The target is DNA primase TraC from [Eubacterium] infirmum.

Target sequence: MTKNYREEIADFFILALDEDPIEFIKGWNFSQTGSPMNSFTYKEYSGINKLYLKIIEVKNGYGDNRWLTFKQIQDKGYHLQKGAKGAKVEYYIPYDNKEKKWISFDEYNKYSRDPEFDDERFSLKQRIYTVFNASLIDGIE

Starting minibinder sequence: HELTLEDIRKFRKFLEEVIRDMEEGMRIIGNYSKENIELLRILKRVLKIVRKLEKEYEEAERQ

Computed backbone of the complex, before any changes:
């Protein structure tokens, strides 16, 4: 059975710290670039996405914390290097089952505070998208 | 280079932020999957090791 990415992250830490915790922490800080970030929003990834992307940065020796989707790469006229491997990130988006549309978490939270809130009206749907490190992209500064 | 107390503290703070975000996300989303719970347990174990290392380096700097 193929390991899911939570198991992959767990195995990474167990193995790395069992072998040499000091060298592991030194490598973790290699990039000096800070937490992984979305290049179009300039916002840091959070939670498990932040952790997973940082692990990939460390494993591949990337010196860049910027990540872009393929659409973002195309929209800017950048070029993804041949054979570039992306990383999958996950996020949850509220869906309004009554109006049949996606809404923001801010809008969802507004409804959830209403005493008349119908918890069957809204669903939290997982979305998975692929992002590529800036080191794999030609034309980006 | 030599591992510094600052390096250890950066890593500890990063782990603390991730754990906080994961716990908050699990609470909001309700996704208490076996995989999420197991990963969180492992990260907390890593954090404990890092905190011990931090204390050791703090004491060594006072010598």
């Amino acid at each position: 059975m193929t390991k899911n990415y939570r198991e992959e992250i767990a195995d990474f830490f167990i193995l790395a710290l069992d072998e040499d915790p000091i060298e592991f922490i030194k490598g973790w800080n290699f990039s000096q670039t800070g937490s992984p970030m979305n290049s179009f929003t300039y916002k840091e990834y959070s939670g498990i996405n932040k952790l997973y992307l940082k692990i990939i940065e460390v494993k591949n020796g990337y010196g860049d914390n910027r990540w872009l989707t393929f659409k973002q790469i195309q929209d800017k006229g950048y070029h993804l290097q041949k054979g570039a491997k992306g990383a999958k990130v996950e996020y949850y988006i509220p869906y309004d089952n009554k109006e049949k549309k996606w809404i923001s978490f801010d809008e969802y939270n507004k409804y959830s505070r209403d005493p008349e809130f119908d918890d069957e009206r809204f669903s939290l749907k997982q979305r998975i998208y692929t992002v590529f490190n800036a080191s794999l992209i030609d034309g980006i500064e | 280079h030599e591992l510094t107390l600052e390096d250890i503290r950066k890593f500890r703070k990063f782990l603390e932020e991730v754990i906080r975000d994961m716990e908050e996300g699990m609470r909001i989303i309700g996704n208490y999957s076996k995989e999420n719970i197991e990963l969180l347990r492992i990260l907390k174990r890593v954090l404990k090791i890092v905190r011990k290392l931090e204390k050791e380096y703090e004491e060594a700097e006072r010598q």

All structures and binding outcomes here are computed predictions, and none has been measured in an experiment.

Q: What would you expect p.Phe14Leu + p.Tyr57Trp to do to the binder's predicted affinity, if anything?

A: Probably weaken it. Phe14, in the binder's first helix, lies against target Trp28, Lys50, Leu51 and Lys54, whereas leucine reaches only Trp28. Trp57, in the second helix, makes fuller contact with target Ile22, but the pair may lose more than it gains. The starting design remains the running best.

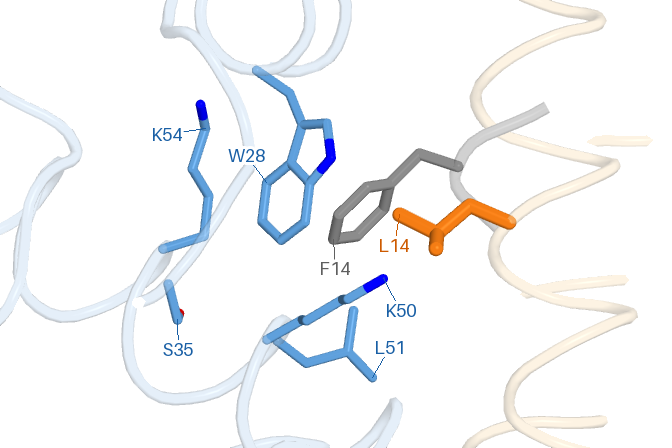
Binder change p.Phe14Leu near target Trp28, Lys50, Leu51 and Lys54, with the old side chain gray, the new one orange and target residues blue. Dashes in these pictures mark polar contacts in a single prediction; the text goes by what most predictions agree on, which may be fewer bonds.

Q: Does the p.Phe14Asp + p.Asp21Glu variant show enhanced predicted affinity over the running best?

A: No, diminished. Asp14 only grazes target Trp28 and Lys50, while Glu21, further along the first helix, keeps the hydrogen bond to the target's Gly47 backbone. A short, charged side chain seems a poor substitute for a ring on this greasy surface.

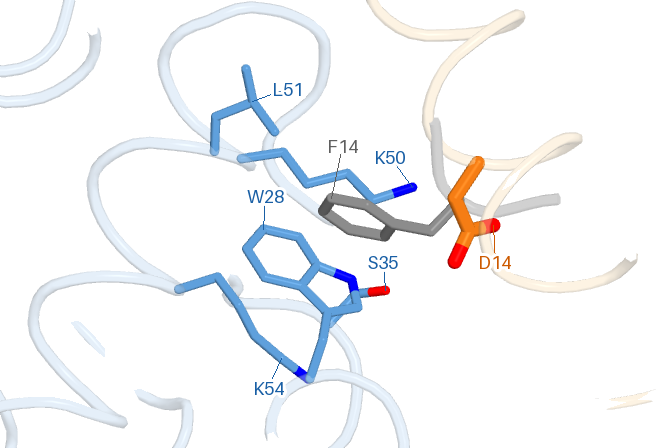
Change p.Phe14Asp beside target Trp28, Lys50 and Leu51.

Q: I only have budget for variants predicted to improve binding. Does p.Glu35Arg + p.Leu39Tyr qualify?

A: It doesn't; predicted binding drops sharply. In the binder's second helix, Glu35 touches target Arg6 near the like-charged Glu7, and Leu39 nestles among target Arg6, Ile9, Ala10 and Ile48. The variant cannot be placed reliably, so crowding by tyrosine and repulsion between arginines are only guesses.

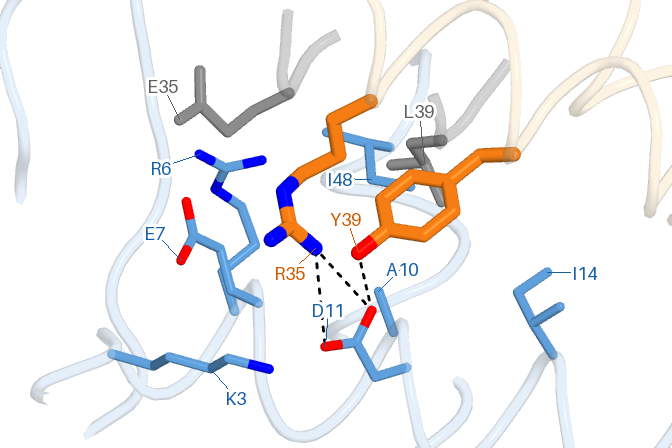
Changes p.Glu35Arg + p.Leu39Tyr near target Arg6, Glu7, Ala10 and Ile48.

Q: How would you expect p.Phe14Met + p.Glu35Ala to affect predicted binding?

A: Probably weaken it. Like leucine, Met14 retains only target Trp28. Ala35 still touches target Arg6 and removes the like charge near Glu7, but any relief apparently fails to offset the missing ring.

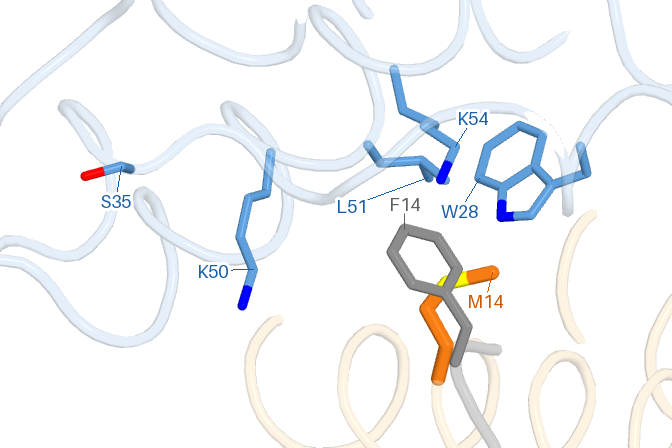
Change p.Phe14Met beside target Trp28, Lys50 and Leu51.

Q: Does p.Arg27Lys + p.Asn36Asp enhance modelled affinity over the running best?

A: No, it is comparable. Neither side chain at position 27, in the binder's first helix, has lasting contact with the target. In the second helix, Asp36 replaces asparagine's hydrogen bond to target Arg6 with a salt bridge, seemingly an even trade. Neither change is kept.

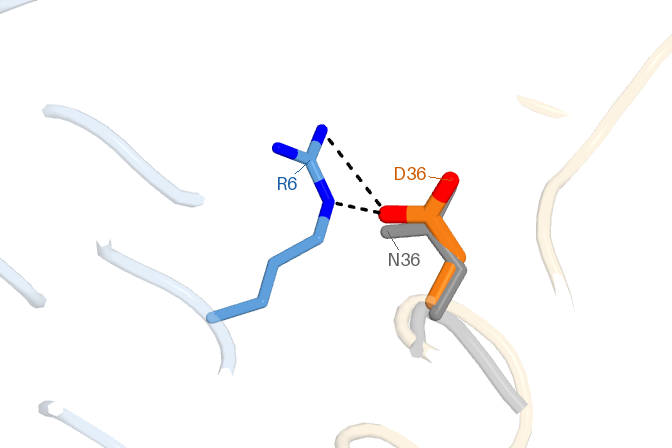
Change p.Asn36Asp beside target Arg6.

Q: If only predicted improvements earn a place, does p.Leu3Asp + p.Phe11Leu qualify?

A: It doesn't; predicted binding is flat. Binder Leu3, in the opening loop, touches target Ile22, Ile25 and Lys26, and aspartate lets go of them. In the first helix, Leu11 keeps phenylalanine's partners, target Phe24, Ile25 and Trp28. Binder Ile8 and Tyr57 pick up target Ile25 and Ile22, perhaps compensating for the loop.

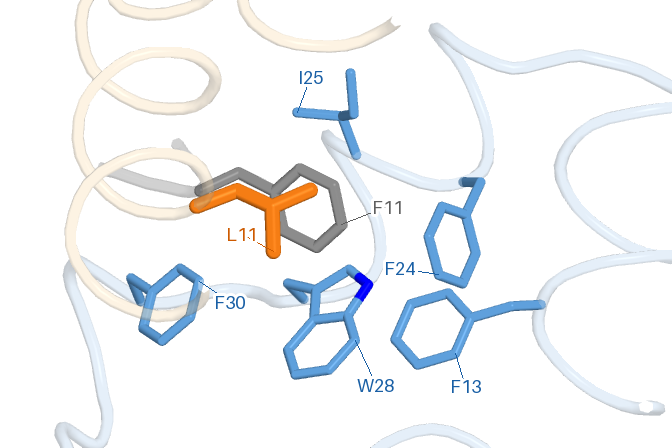
Change p.Phe11Leu among target Phe24, Ile25 and Trp28.

Q: What should p.Phe14Arg + p.Leu43Asp do to predicted binding strength?

A: Probably weaken it greatly. Leu43, in the binder's second helix, rests against target Phe13 and Leu51, so both changes put charges on hydrophobic surfaces. That is likely costly, although no dependable bound structure emerges to confirm it.

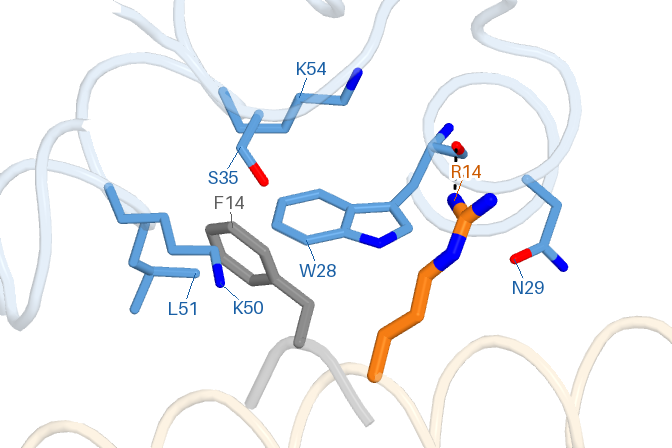
Change p.Phe14Arg near target Trp28, Lys50, Leu51 and Lys54.

Q: Does the p.Leu3Phe + p.Val18Met variant have enhanced predicted affinity?

A: No, diminished. Phe3 keeps leucine's partners, and Met18, in the first helix, adds target Lys50 to valine's contact with Leu51. However, binder His1 loses its backbone hydrogen bond to target Lys26, and binder Phe14 loses target Lys54. The extra bulk may unsettle neighbours.

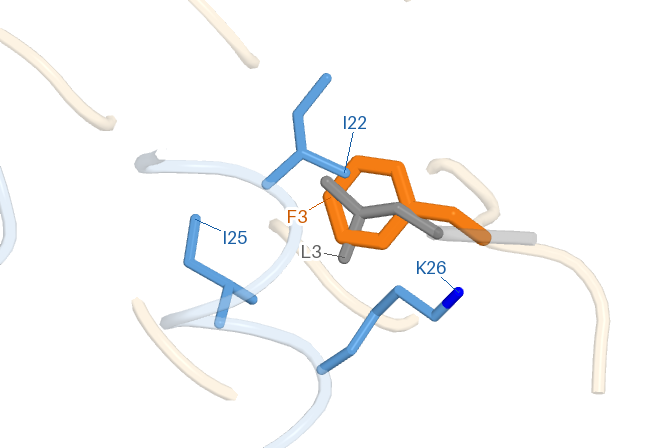
Change p.Leu3Phe beside target Ile22, Ile25 and Lys26.

Q: My budget covers only predicted gains. Does p.His1Leu + p.Phe14Tyr qualify?

A: It doesn't; predicted binding goes down. At the binder's tip, Leu1 keeps the backbone bond to target Lys26 and adds contact with Phe30. Tyr14 still touches target Trp28 and Lys50 and hydrogen-bonds to the Lys50 backbone, but leaves Leu51 and Lys54. The hydroxyl may draw the ring from a better seat.

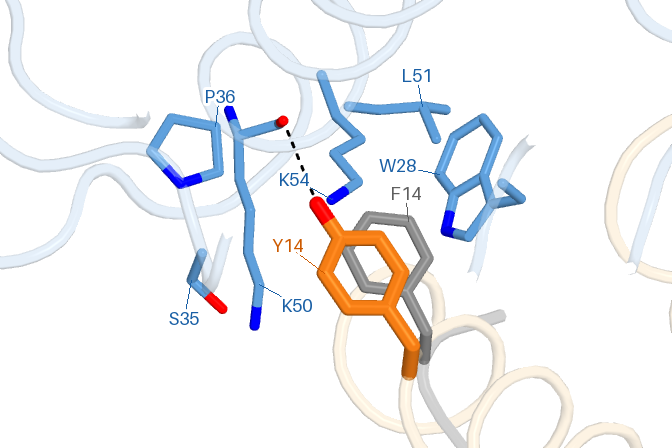
Change p.Phe14Tyr near target Trp28, Lys50, Leu51 and Lys54.

Q: What would you expect from p.Gly25His + p.Val46Phe for predicted binding?

A: Probably a strengthening. Val46, in the binder's second helix, touches target Phe13 and Leu17; phenylalanine also reaches Ala16, Pro21 and Phe24, apparently filling a hydrophobic hollow. In the first helix, His25 meets target Tyr92, where glycine had no stable contact. Either change could contribute, and both enter the new running best.

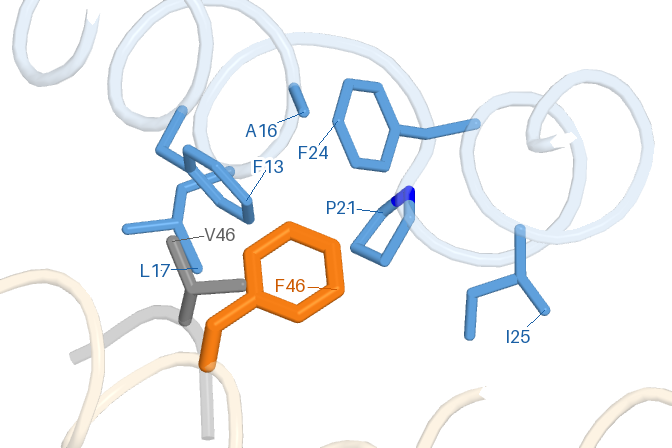
Change p.Val46Phe among target Phe13, Ala16, Leu17, Pro21 and Phe24.

Q: Does p.Ile29Met + p.Phe46Leu show enhanced computed affinity over this running best?

A: No, greatly diminished. Met29, late in the first helix, keeps isoleucine's contacts with target Tyr92, Phe105 and Leu124. Leu46 retreats to target Phe13 and Leu17, which suggests that filling the hollow matters.

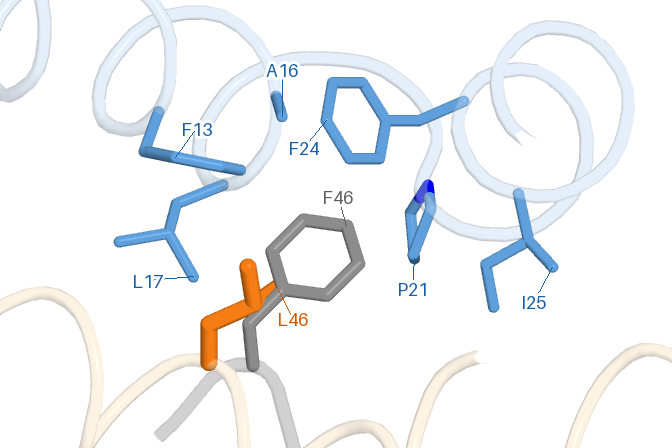
Change p.Phe46Leu among target Phe13, Leu17, Pro21 and Phe24.

Q: With funds only for better predicted binders, does p.Leu3Glu + p.Leu39Tyr qualify?

A: It doesn't; predicted binding falls steeply. Glu3 releases target Ile25 and Lys26. Tyr39 hydrogen-bonds to the backbone of target Arg6 and Glu7 but loses Ile9 and Ile48. Since an acid at position 3 was tolerated earlier and both Tyr39 variants fare badly, an ill-fitting tyrosine is the likelier cause.

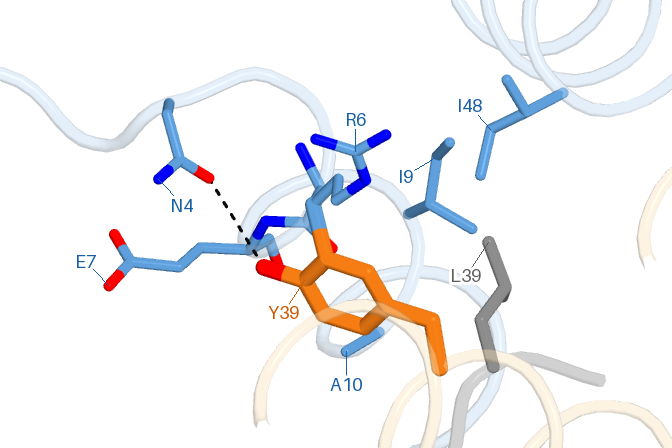
Change p.Leu39Tyr near target Arg6, Glu7, Ile9, Ala10 and Ile48.

Q: What would p.Leu15Met + p.Ile29Gln do to predicted binding, if anything?

A: Probably strengthen it. Met15, in the first helix, reaches target Phe13, which leucine did not reliably touch, perhaps thanks to its longer, flexible chain. Gln29 keeps target Tyr92 and Leu124 but drops Phe105. Binder Phe14 and Asp21 gain target Phe30 and Ser46, respectively, while binder His25 leaves Tyr92. The credit cannot be divided, and both changes join the running best.

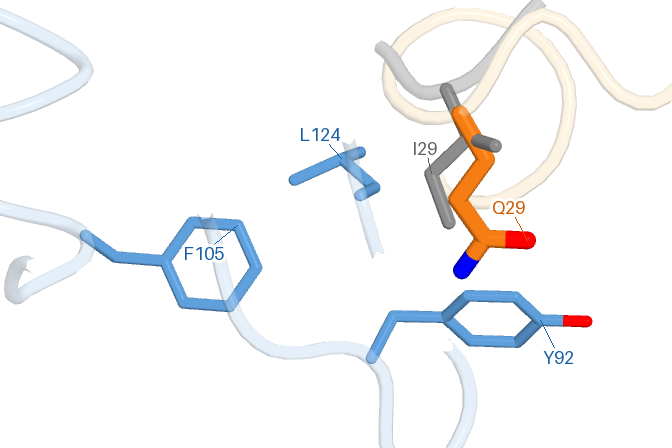
Change p.Ile29Gln near target Tyr92, Phe105 and Leu124.

Q: Is modelled affinity enhanced in the p.Phe14Tyr + p.Leu43Asp variant?

A: No, greatly diminished. As with the earlier Asp43 variant, the binder finds no trustworthy placement. A carboxylate against target Phe13 and Leu51 is the common suspect, though Tyr14 may also disturb the contacts around target Trp28.

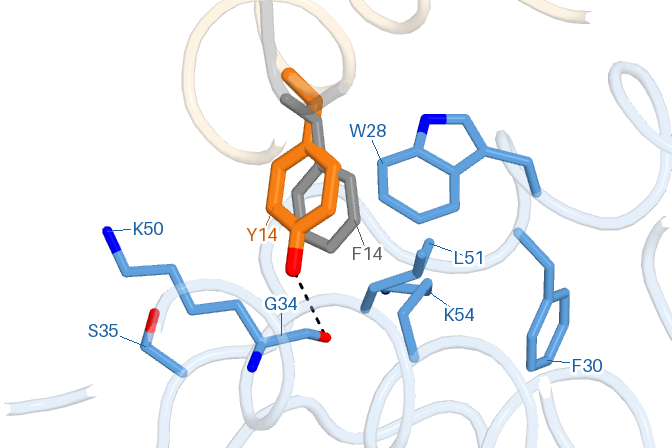
Change p.Phe14Tyr near target Trp28, Phe30, Lys50 and Leu51.

Q: I can afford only predicted improvements. Does p.Gln29Leu + p.Phe46Thr qualify?

A: It doesn't; predicted binding goes down. Leu29 keeps target Tyr92 and Leu124, but Thr46 gives up target Ala16, Pro21 and Phe24, and binder Phe11 and Phe14 lose target Phe30. Again, a smaller residue seems to underfill the hollow.

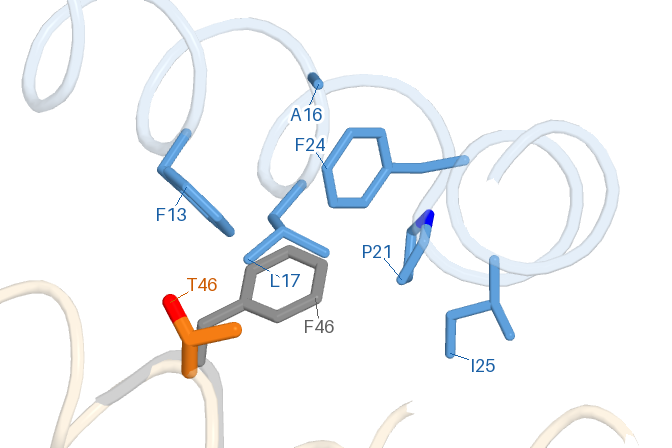
Change p.Phe46Thr among target Phe13, Leu17, Pro21 and Phe24.

Q: What effect would you expect p.Glu2Met + p.Leu53Ala to have on predicted binding?

A: Probably none. Glu2, in the binder's opening loop, only brushes target Lys26, and methionine makes no lasting contact. Ala53, in the second helix, still touches target Ile22, and binder Val50 gains target Ile25. Little seems to depend on these side chains, and the running best stands.

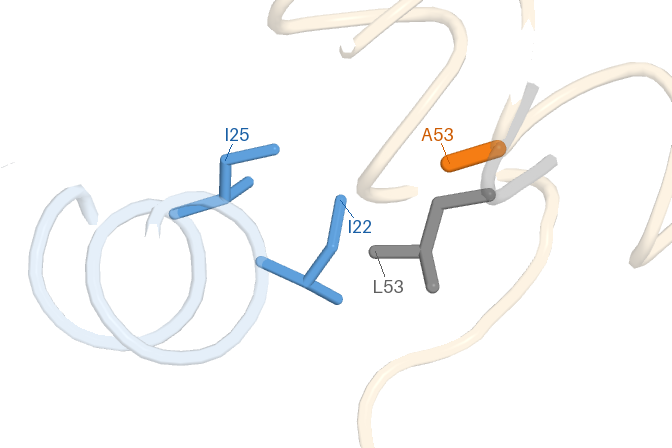
Change p.Leu53Ala near target Ile22 and Ile25.

Q: Does p.Glu2Arg + p.Ile49Leu enhance predicted affinity over the running best?

A: Yes, it is enhanced. Arg2 has no persistent target partner, and Leu49, in the second helix, keeps target Pro21 while losing isoleucine's contact with Leu17. The contacts do not explain the gain. Both changes pass into the running best.

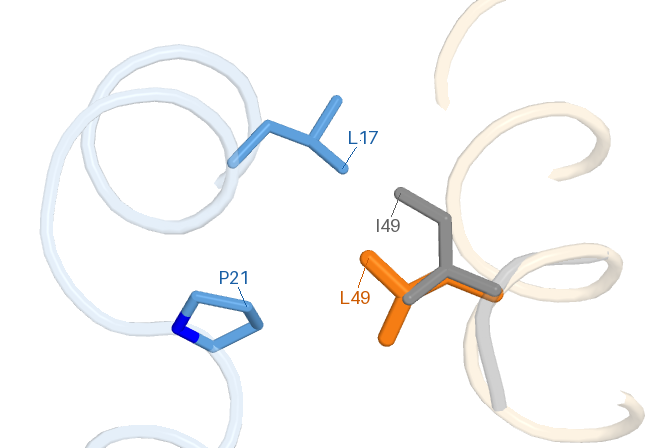
Change p.Ile49Leu beside target Leu17 and Pro21.

Q: If my budget requires a predicted gain, does p.Leu43Phe + p.Arg45Lys qualify?

A: It doesn't; predicted binding falls a long way. Phe43 adds target Ile9 to Phe13 and Leu51, and nearby Lys45 keeps arginine's contact with target Leu17. No lost contact accounts for this, though the ring may be too bulky for a site that suits leucine.

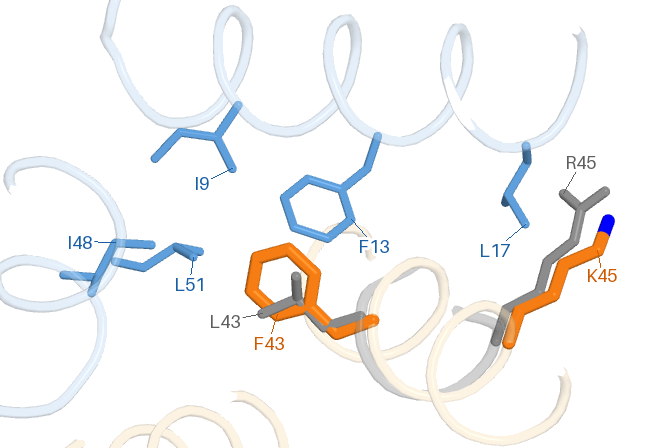
Changes p.Leu43Phe + p.Arg45Lys near target Ile9, Phe13, Leu17 and Leu51.

Q: What would you expect p.Leu3Thr + p.Asp21Tyr to do to predicted binding strength?

A: Probably weaken it greatly. Thr3 leaves target Ile22, Ile25 and Lys26. Tyr21 still touches target Ser46 and Gly47 but lacks aspartate's hydrogen bond to the Gly47 backbone. Because the Asp3 variant shed the same loop contacts without penalty, position 21 is the stronger suspect.

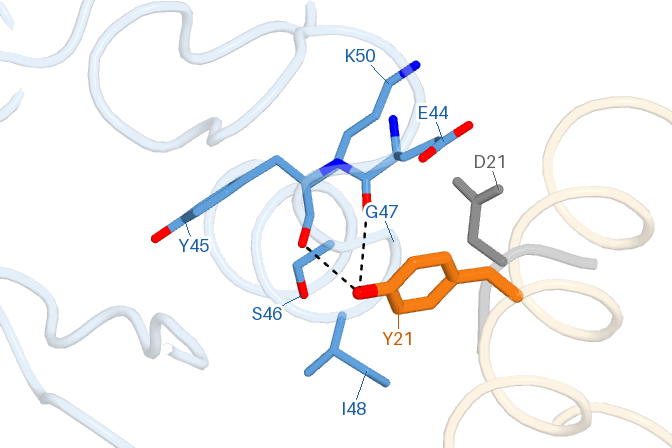
Change p.Asp21Tyr beside target Ser46, Gly47 and Lys50.

The overall best design carries p.Glu2Arg + p.Leu15Met + p.Gly25His + p.Ile29Gln + p.Val46Phe + p.Ile49Leu. It is predicted to bind far better than the start, with a confidently modelled interface.

Final sequence: HRLTLEDIRKFRKFMEEVIRDMEEHMRIQGNYSKENIELLRILKRFLKLVRKLEKEYEEAERQ

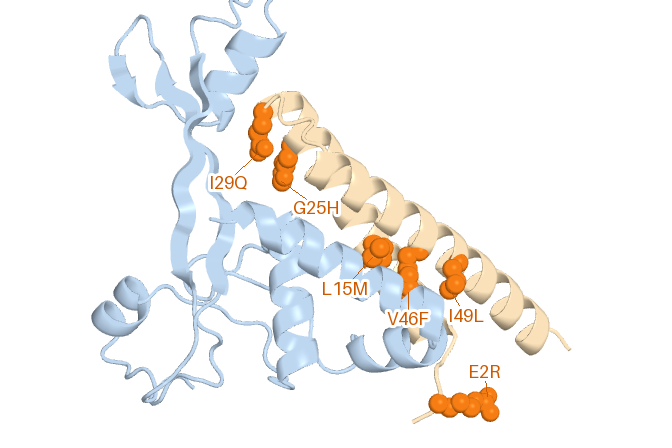
The final complex, with the target pale blue, the binder pale orange and side chains differing from the start as orange spheres.

Changes always came in pairs, so the lessons for single positions are inferences. The predictions favor well-fitted hydrophobic side chains on both binder helices: phenylalanine at 14 against target Trp28, Lys50 and Leu51; phenylalanine at 46 in the hollow lined by target Phe13, Ala16, Leu17, Pro21 and Phe24; and leucines at 39 and 43, against target Ile9 and Ala10, and Phe13 and Leu51, respectively. Methionine at 15 appears useful for reaching target Phe13, while phenylalanine or leucine can serve at 11.

Around this core, the predictions favor binder Asp21 bonding to the target's Gly47 backbone, and accept asparagine or aspartate at 36 facing target Arg6. The binder's opening loop and position 53 seem more forgiving. They disfavor replacing Phe14, shrinking Phe46, putting charge at 43, or placing aromatic rings at 21, 39 or 43.